Substitutions in a nanobody designed against a DUF4440 protein

The target was a DUF4440 domain-containing protein from Actinomycetes. Its binding site consisted mostly of loops, where prolines and other nonpolar residues lay beside charged side chains.

Target sequence: MSTTEQQNTATDGPPAVQAIARITEAWANNDASAFASVFTEDATMILPGVYVKGREAIAEFMSKGYAGPYRGTRVTGTPVDVRVIGDDLTIVVTEGGVLMPGETEPDVSRRIKATWVVVRRGKSDWQLAAYHNAPAEQSA

Starting nanobody (VHH) sequence: EVQLVESGGGLVQAGGSLRLSCVASGINIRNSMMAWYRQPPGNERDWVATIAGDYINYADSVKGRFTVSRDNAKNTLYLQMNSLEPEDTATYYCWDPPYYIWGQGTLVTVSS

This is the structural model for those sequences.
Amino acid sequence: MSTTEQQNTATDGPPAVQAIARITEAWANNDASAFASVFTEDATMILPGVYVKGREAIAEFMSKGYAGPYRGTRVTGTPVDVRVIGDDLTIVVTEGGVLMPGETEPDVSRRIKATWVVVRRGKSDWQLAAYHNAPAEQSA
Amino acid sequence: EVQLVESGGGLVQAGGSLRLSCVASGINIRNSMMAWYRQPPGNERDWVATIAGDYINYADSVKGRFTVSRDNAKNTLYLQMNSLEPEDTATYYCWDPPYYIWGQGTLVTVSS
Repeated sequence: MSTTEQQNTATDGPPAVQAIARITEAWANNDASAFASVFTEDATMILPGVYVKGREAIAEFMSKGYAGPYRGTRVTGTPVDVRVIGDDLTIVVTEGGVLMPGETEPDVSRRIKATWVVVRRGKSDWQLAAYHNAPAEQSA
Repeated sequence: EVQLVESGGGLVQAGGSLRLSCVASGINIRNSMMAWYRQPPGNERDWVATIAGDYINYADSVKGRFTVSRDNAKNTLYLQMNSLEPEDTATYYCWDPPYYIWGQGTLVTVSS
């Protein structure tokens, strides 16, 4: 009987999913600095028509969004696939979207799928190395 | 391809009104998140208003004076601007966040 590990810990890693929760919480607070802090220093964020590289650039991009059209909004992201790839890398696919004030679900026109590439940078330090989303549907 | 074409700008006296239009093609704007921005001369673009489904929000500087609406049959977004002030002078752009597309803009000049 191994005293180090009773089970293989390579299945569904809570630390990688917790990166998603940190993003959701930062957005709910409309906090661009907190949002960007989830990313690695050299991370990429890709949205339709948008490419942003680097934590500082991500913070600046999000700050403008929270001062404008995303002010007062929240975001959802529900994992629909989690792939653990060794000890230091997890790929998560989410479905979700932006919630306007008072909404509990994103309208179908705002629904997205996203891929999150989450890497371990230290013992317990999991960060988002790449984020990429696309519309899930264009119209009902 | 997605295109946004703004129109309706012009010269207006302070206290006057204008209605701007943004005609979209290549996308269906029904229930989509759409926004108006403006760029005063020599300055960065500022957010003006957002519409997403039934939700509408305005920048504090225009609230009560500007109204956003949408005509789904014409795939057109509108900005009704009332009680215009010289500080409203800017090039006005519509924007579609899912595609991050901007139009060419329409100039509004408010004279005192």

Residues were numbered sequentially along each chain, not by an antibody scheme. All structures were modeled, so every effect on binding was a prediction rather than a measurement.

In the starting design, binder residues Met33, Tyr37, Trp47 and Trp95 surrounded target Pro69, while binder Met33, Ala52 and Tyr55 met target Met100. Each mutant was made from, and compared with, the best design so far, called the incumbent.

The first mutant combined Tyr55Ile and Asn57Gln in CDR2. Tyr55 had rested against target Met100 and Pro101, and Asn57 had grazed target Arg71. Predicted affinity was much lower. The mutant could not be placed reliably on the target, so its contacts were unknown. Losing the aromatic ring may have mattered, but the two substitutions could not be separated.

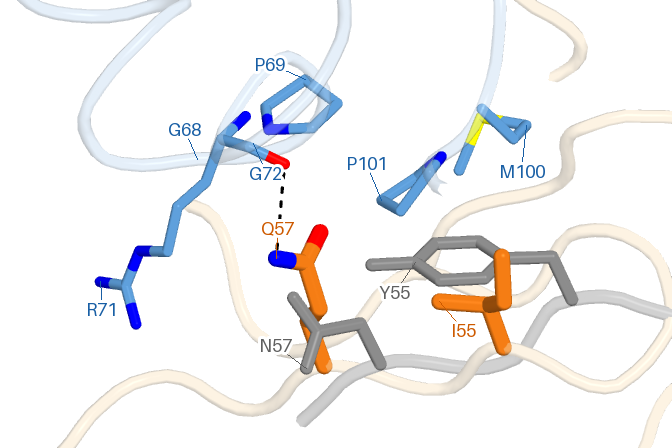
Tyr55Ile and Asn57Gln near target Arg71, Met100 and Pro101, with old side chains gray, new ones orange and target residues blue. In every panel, a dashed line is a polar contact in that particular model; the text counts only contacts that most of the models share.

The next mutant paired Asn57Asp with Pro98Leu in CDR3. The old residues had made only marginal contact, Asn57 with target Arg71 and Pro98 with target Pro48. Predicted affinity increased, and this mutant became the incumbent. Asp57 formed a salt bridge with Arg71, and Leu98 lay against target Arg110 and Pro135. Elsewhere in the binder, Met33 reached Arg110, Lys63 came close to the like-charged Arg71, and Tyr100 lost contact with target Phe61. The charge pairing, the added nonpolar contact or both could have produced the gain.

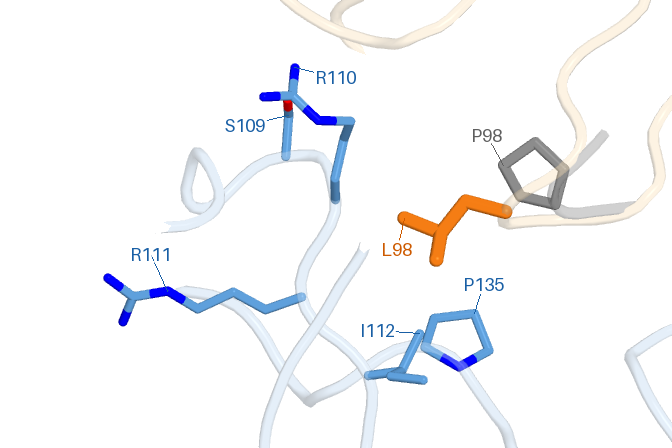
Pro98Leu beside target Arg110 and Pro135.

Ser32Ala removed a hydroxyl from a CDR1 residue that had brushed target Ser109. The mutant was predicted to bind more tightly and was carried forward. Ala32 touched Ser109 just as lightly, but its neighbor Asn31 gained a hydrogen bond to target Asp107. The benefit was probably indirect, perhaps arising from how the loop sat.

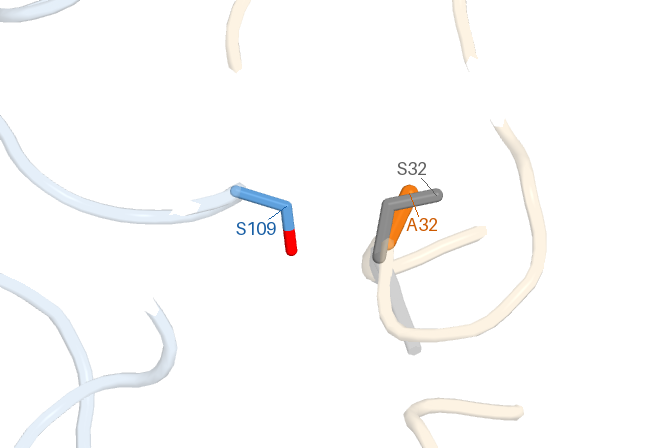
Ser32Ala next to target Ser109.

Leu98Pro restored the original residue where leucine had contacted target Arg110 and Pro135. Predicted affinity decreased, so leucine was retained. Proline only skimmed target Pro48 and Pro135, and a salt bridge between binder Glu44 and target Lys64 was lost. This reversal isolated a contribution from Leu98, whose longer side chain probably reached a surface that proline could not cover.

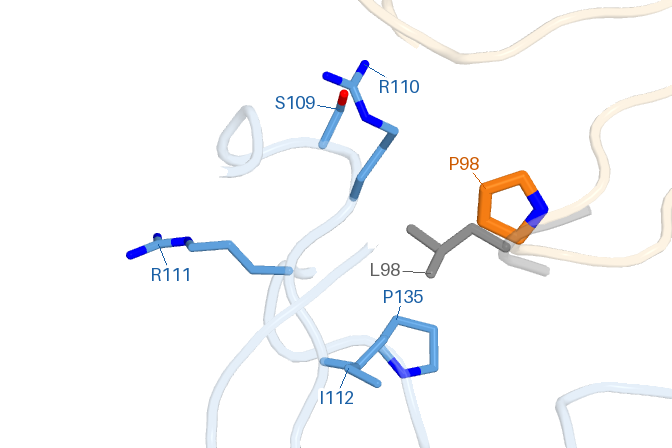
Leu98Pro with target Arg110 and Pro135.

Tyr99Phe altered a CDR3 residue that had leaned on target Pro135 and hydrogen-bonded to the backbone of target Glu137. Predicted affinity was essentially unchanged, and the incumbent stood. Phenylalanine gave up the hydrogen bond, kept the Pro135 contact and also met target Ser139. The hydroxyl therefore seemed dispensable as long as the ring remained.

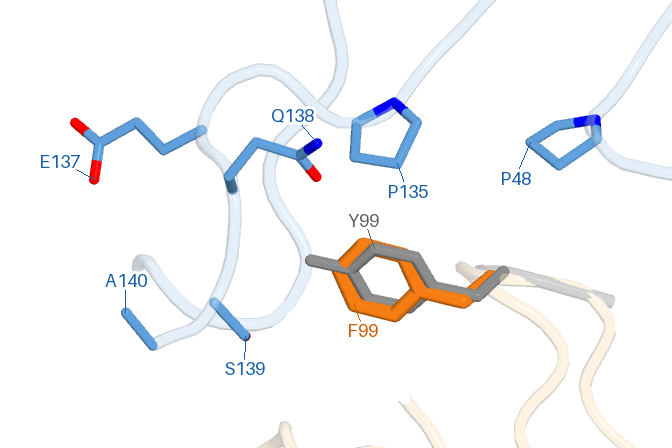
Tyr99Phe near target Pro135, Glu137 and Ser139.

Leu98Trp enlarged the side chain that lay against target Arg110 and Pro135. This mutant was predicted to bind far more weakly and was discarded. Tryptophan kept both contacts and added target Arg111 and Ile112, but binder Asn31 lost its contact with target Asp107 and its hydrogen bonds to that residue and Ser109. The bulky ring may have shifted the binder enough to disengage part of CDR1, at a cost exceeding any local gain.

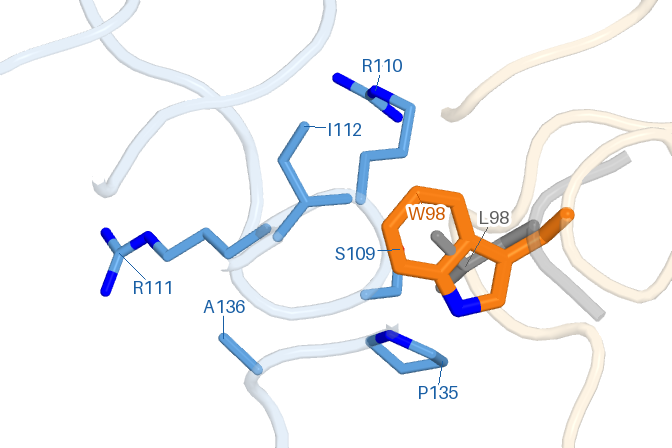
Leu98Trp among target Arg110, Arg111, Ile112 and Pro135.

Tyr55Pro replaced the CDR2 ring that covered target Met100 and Pro101. Predicted affinity decreased sharply, and tyrosine stayed. Pro55 made no lasting contact with the target. Lost nonpolar packing was a likely cause, although proline also restricts the backbone and may have distorted the loop.

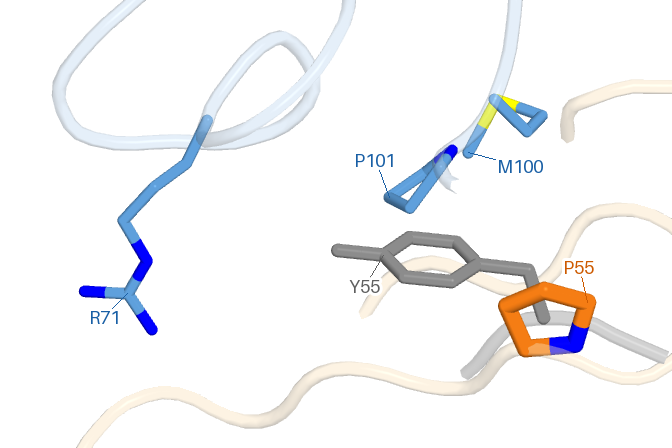
Tyr55Pro beside target Met100 and Pro101.

Tyr99Met put a flexible chain in place of the tyrosine that touched target Pro135 and bonded to the Glu137 backbone. The mutant had lower predicted affinity and was not kept. Methionine still reached Pro135 but made no hydrogen bond. Because phenylalanine had also lacked that bond without penalty, the missing flat ring was the more plausible cause.

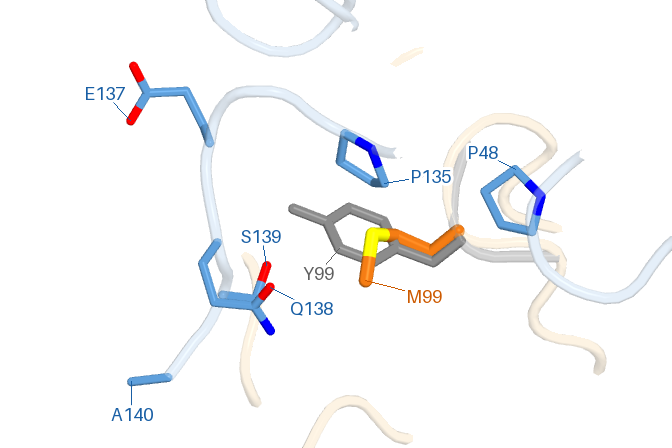
Tyr99Met near target Pro135 and Glu137.

Tyr55Arg and Tyr99Arg were introduced together. Tyr55 had contacted target Met100 and Pro101, and Tyr99 had engaged target Pro135 and Glu137. Predicted affinity was far lower than that of the incumbent, which remained in place. Arg55 retained only Pro101, while Arg99 made glancing contacts with target Pro48, Ser109, Pro135 and Gln138. Binder Pro97 gained contact with target Pro69, but binder Leu98 and Tyr100 no longer lay firmly against Pro135 and Pro48, respectively. Charged, flexible chains probably suited these nonpolar patches poorly, though the share of each substitution was unresolved.

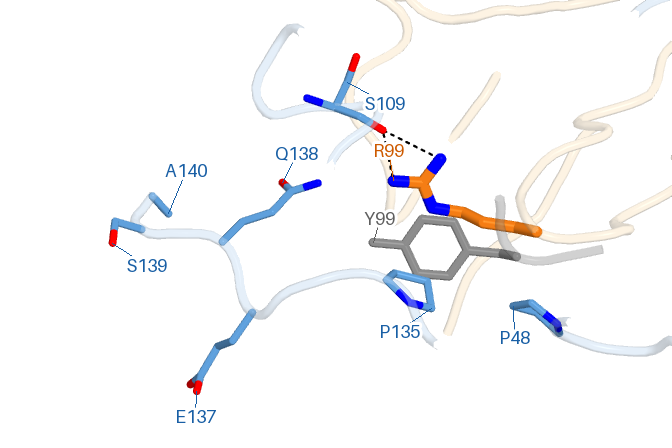
Tyr99Arg with target Pro48, Ser109, Pro135 and Gln138.

Another double mutant carried Asp57Asn and Leu98Ile. Asp57 had paired with target Arg71, and Leu98 had rested on target Arg110 and Pro135. It was predicted to bind more weakly, and neither substitution was adopted. Asn57 scarcely reached Arg71, whereas Ile98 kept both of leucine's partners and binder Tyr55 gained a hydrogen bond to the Arg71 backbone. The lost salt bridge was the most visible explanation, but an effect of isoleucine's different branching could not be excluded.

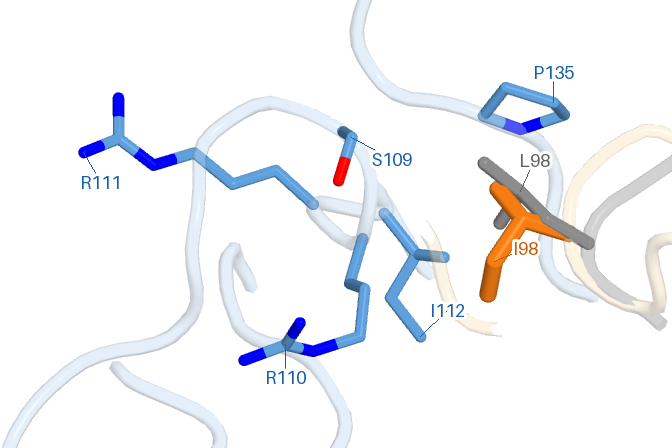
Leu98Ile next to target Arg110 and Pro135.

Tyr100Ala shortened a CDR3 side chain that had spanned target Pro48, Gly49 and Val50. There was little change in predicted affinity, and the incumbent was kept. Alanine contacted only Pro48, and the salt bridge from binder Glu44 to target Lys64 disappeared. Despite its contacts, the tyrosine apparently offered little net benefit over a methyl group.

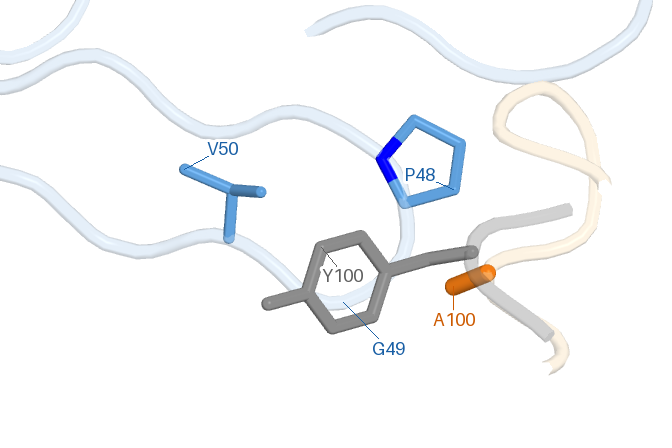
Tyr100Ala beside target Pro48, Gly49 and Val50.

Tyr99Ala made the same truncation one position earlier, where tyrosine met target Pro135 and the Glu137 backbone. Predicted affinity decreased, and the mutant was set aside. Ala99 had no persistent target contact, and binder Leu98 also lost Pro135. The ring at position 99 may thus have both covered that proline and helped position its own neighbor.

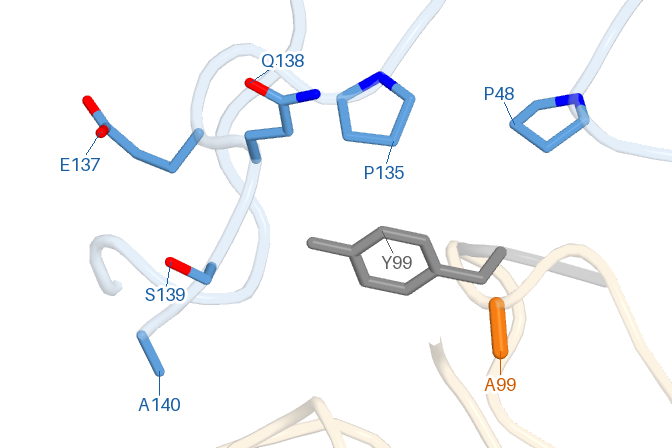
Tyr99Ala near target Pro135 and Glu137.

Tyr99Val exchanged the same tyrosine, with its contacts to target Pro135 and Glu137, for a short branched residue. Predicted affinity was lower, leaving the incumbent unchanged. Valine did not engage the target consistently, and binder Asn31 lost its hydrogen bond to target Asp107. Nonpolar character alone seemed insufficient here without the reach and flat face of a ring.

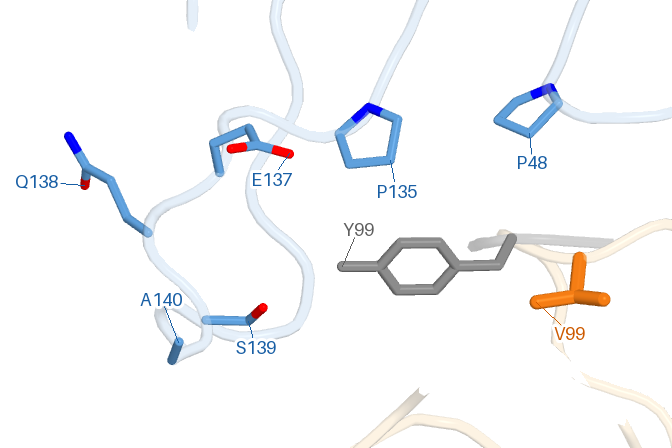
Tyr99Val with target Pro135 and Glu137.

Tyr100Phe removed only the hydroxyl from the ring lying across target Pro48, Gly49 and Val50. The mutant was predicted to bind more weakly and was dropped. Phenylalanine kept the same partners, and binder Tyr55 gained a hydrogen bond to the backbone of target Arg71. These contacts did not explain the decrease.

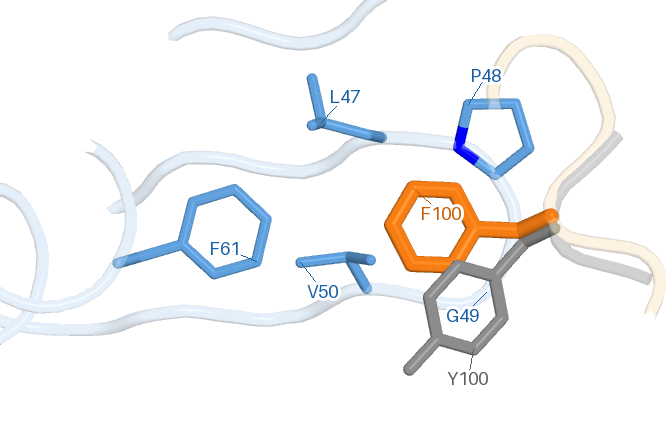
Tyr100Phe near target Pro48, Gly49, Val50 and Phe61.

Tyr100Gly removed the whole side chain that had contacted target Pro48, Gly49 and Val50. Predicted affinity was much higher, and this mutant became the incumbent. Gly100 only grazed Pro48 and Gly49, and binder Asn31 lost its hydrogen bond to target Asp107, so the contacts did not account for the gain. Simple loss of bulk was also an incomplete explanation, since alanine had been neutral. Glycine may have allowed CDR3 a backbone shape that was unfavorable for the other residues tried.

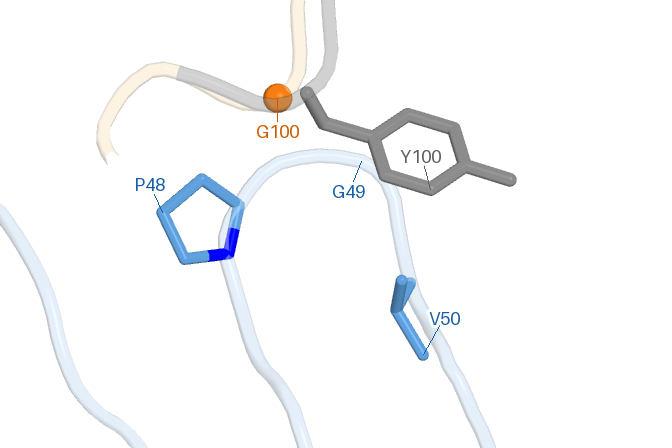
Tyr100Gly next to target Pro48, Gly49 and Val50.

Asn31His changed a CDR1 residue that, in the new incumbent, made backbone hydrogen bonds with target Ser109 and Arg110. Predicted affinity stayed about the same, and asparagine was retained. Histidine kept the bond to Arg110, lost the one to Ser109 and settled against target Asp107. The gained and lost interactions may have roughly canceled.

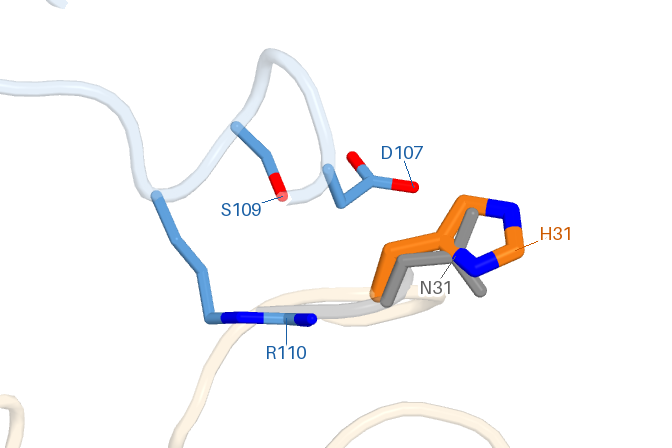
Asn31His among target Asp107, Ser109 and Arg110.

Asn31Lys was combined with Ala52Trp in CDR2. Asn31 had formed backbone hydrogen bonds with target Ser109 and Arg110, and Ala52 had sat against target Met100. Predicted affinity decreased greatly, and the pair was rejected. No dependable bound arrangement emerged from which to read new contacts. Tryptophan may have been too large for the space beside Met100, or lysine may have been repelled by Arg110, but neither was tested alone.

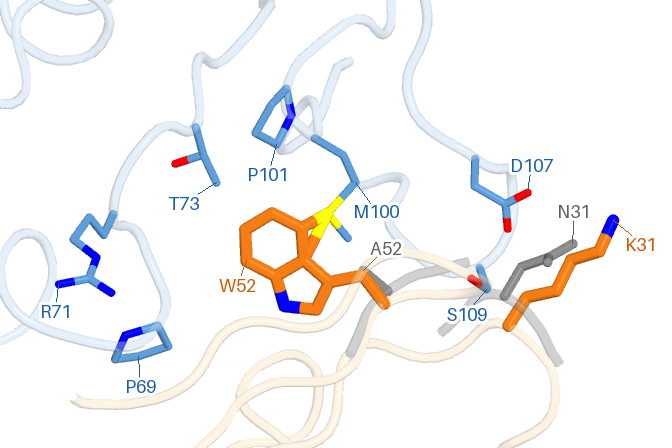
Asn31Lys and Ala52Trp with target Pro69, Met100, Asp107 and Ser109.

Asn31Ser placed a smaller polar residue at the position that bonded to target Ser109 and Arg110. The mutant was predicted to bind about as tightly as the incumbent and did not replace it. Serine preserved both backbone hydrogen bonds. Together with the histidine result, this suggested that the asparagine side chain itself was not essential.

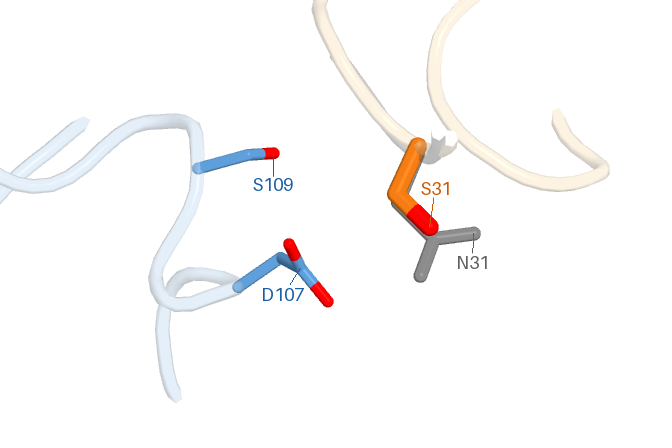
Asn31Ser beside target Asp107 and Ser109.

The best design overall carried Ser32Ala, Asn57Asp, Pro98Leu and Tyr100Gly. Its predicted affinity was much higher than that of the starting nanobody, and its interface was modeled with confidence.

Final sequence: EVQLVESGGGLVQAGGSLRLSCVASGINIRNAMMAWYRQPPGNERDWVATIAGDYIDYADSVKGRFTVSRDNAKNTLYLQMNSLEPEDTATYYCWDPLYGIWGQGTLVTVSS

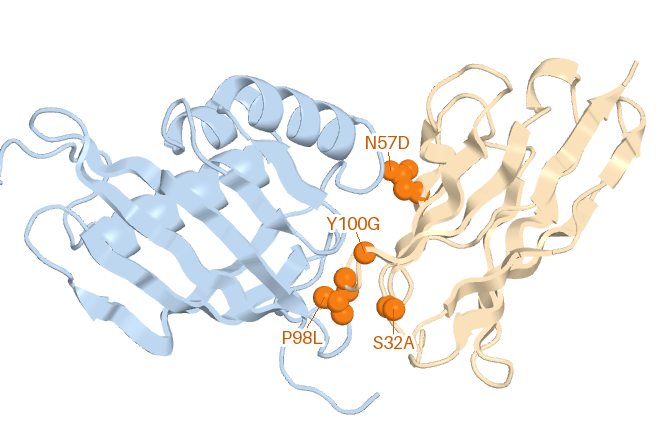
The whole final complex, with the target pale blue, the binder pale orange and the side chains that differ from the start as orange spheres.

Taken together, the predictions favored a binder that covered the target's loop prolines and Met100 with nonpolar side chains of suitable size. Binder Met33, Tyr37, Trp47 and Trp95 still surrounded target Pro69 in the best design, although they were never varied. Tyrosine was favored at binder position 55, over target Met100 and Pro101, with a small alanine nearby at 52. Leucine suited position 98, against target Arg110 and Pro135, and position 99 called for an aromatic ring on Pro135, either tyrosine or phenylalanine.

Around this packing, the favored design paired binder Asp57 and Glu44 with target Arg71 and Lys64, respectively, though neither salt bridge was tested in isolation. Backbone hydrogen bonds linked binder Tyr58 to target Arg71, and binder position 31 to target Ser109 and Arg110. Asparagine, serine and histidine served about equally at 31. The predictions also preferred alanine at 32 and, strongly, glycine at 100, even though both made little direct contact. They disfavored proline or tryptophan at 98, nonaromatic residues at 99, phenylalanine at 100, the combination of Lys31 and Trp52, and every mutant that gave up Tyr55.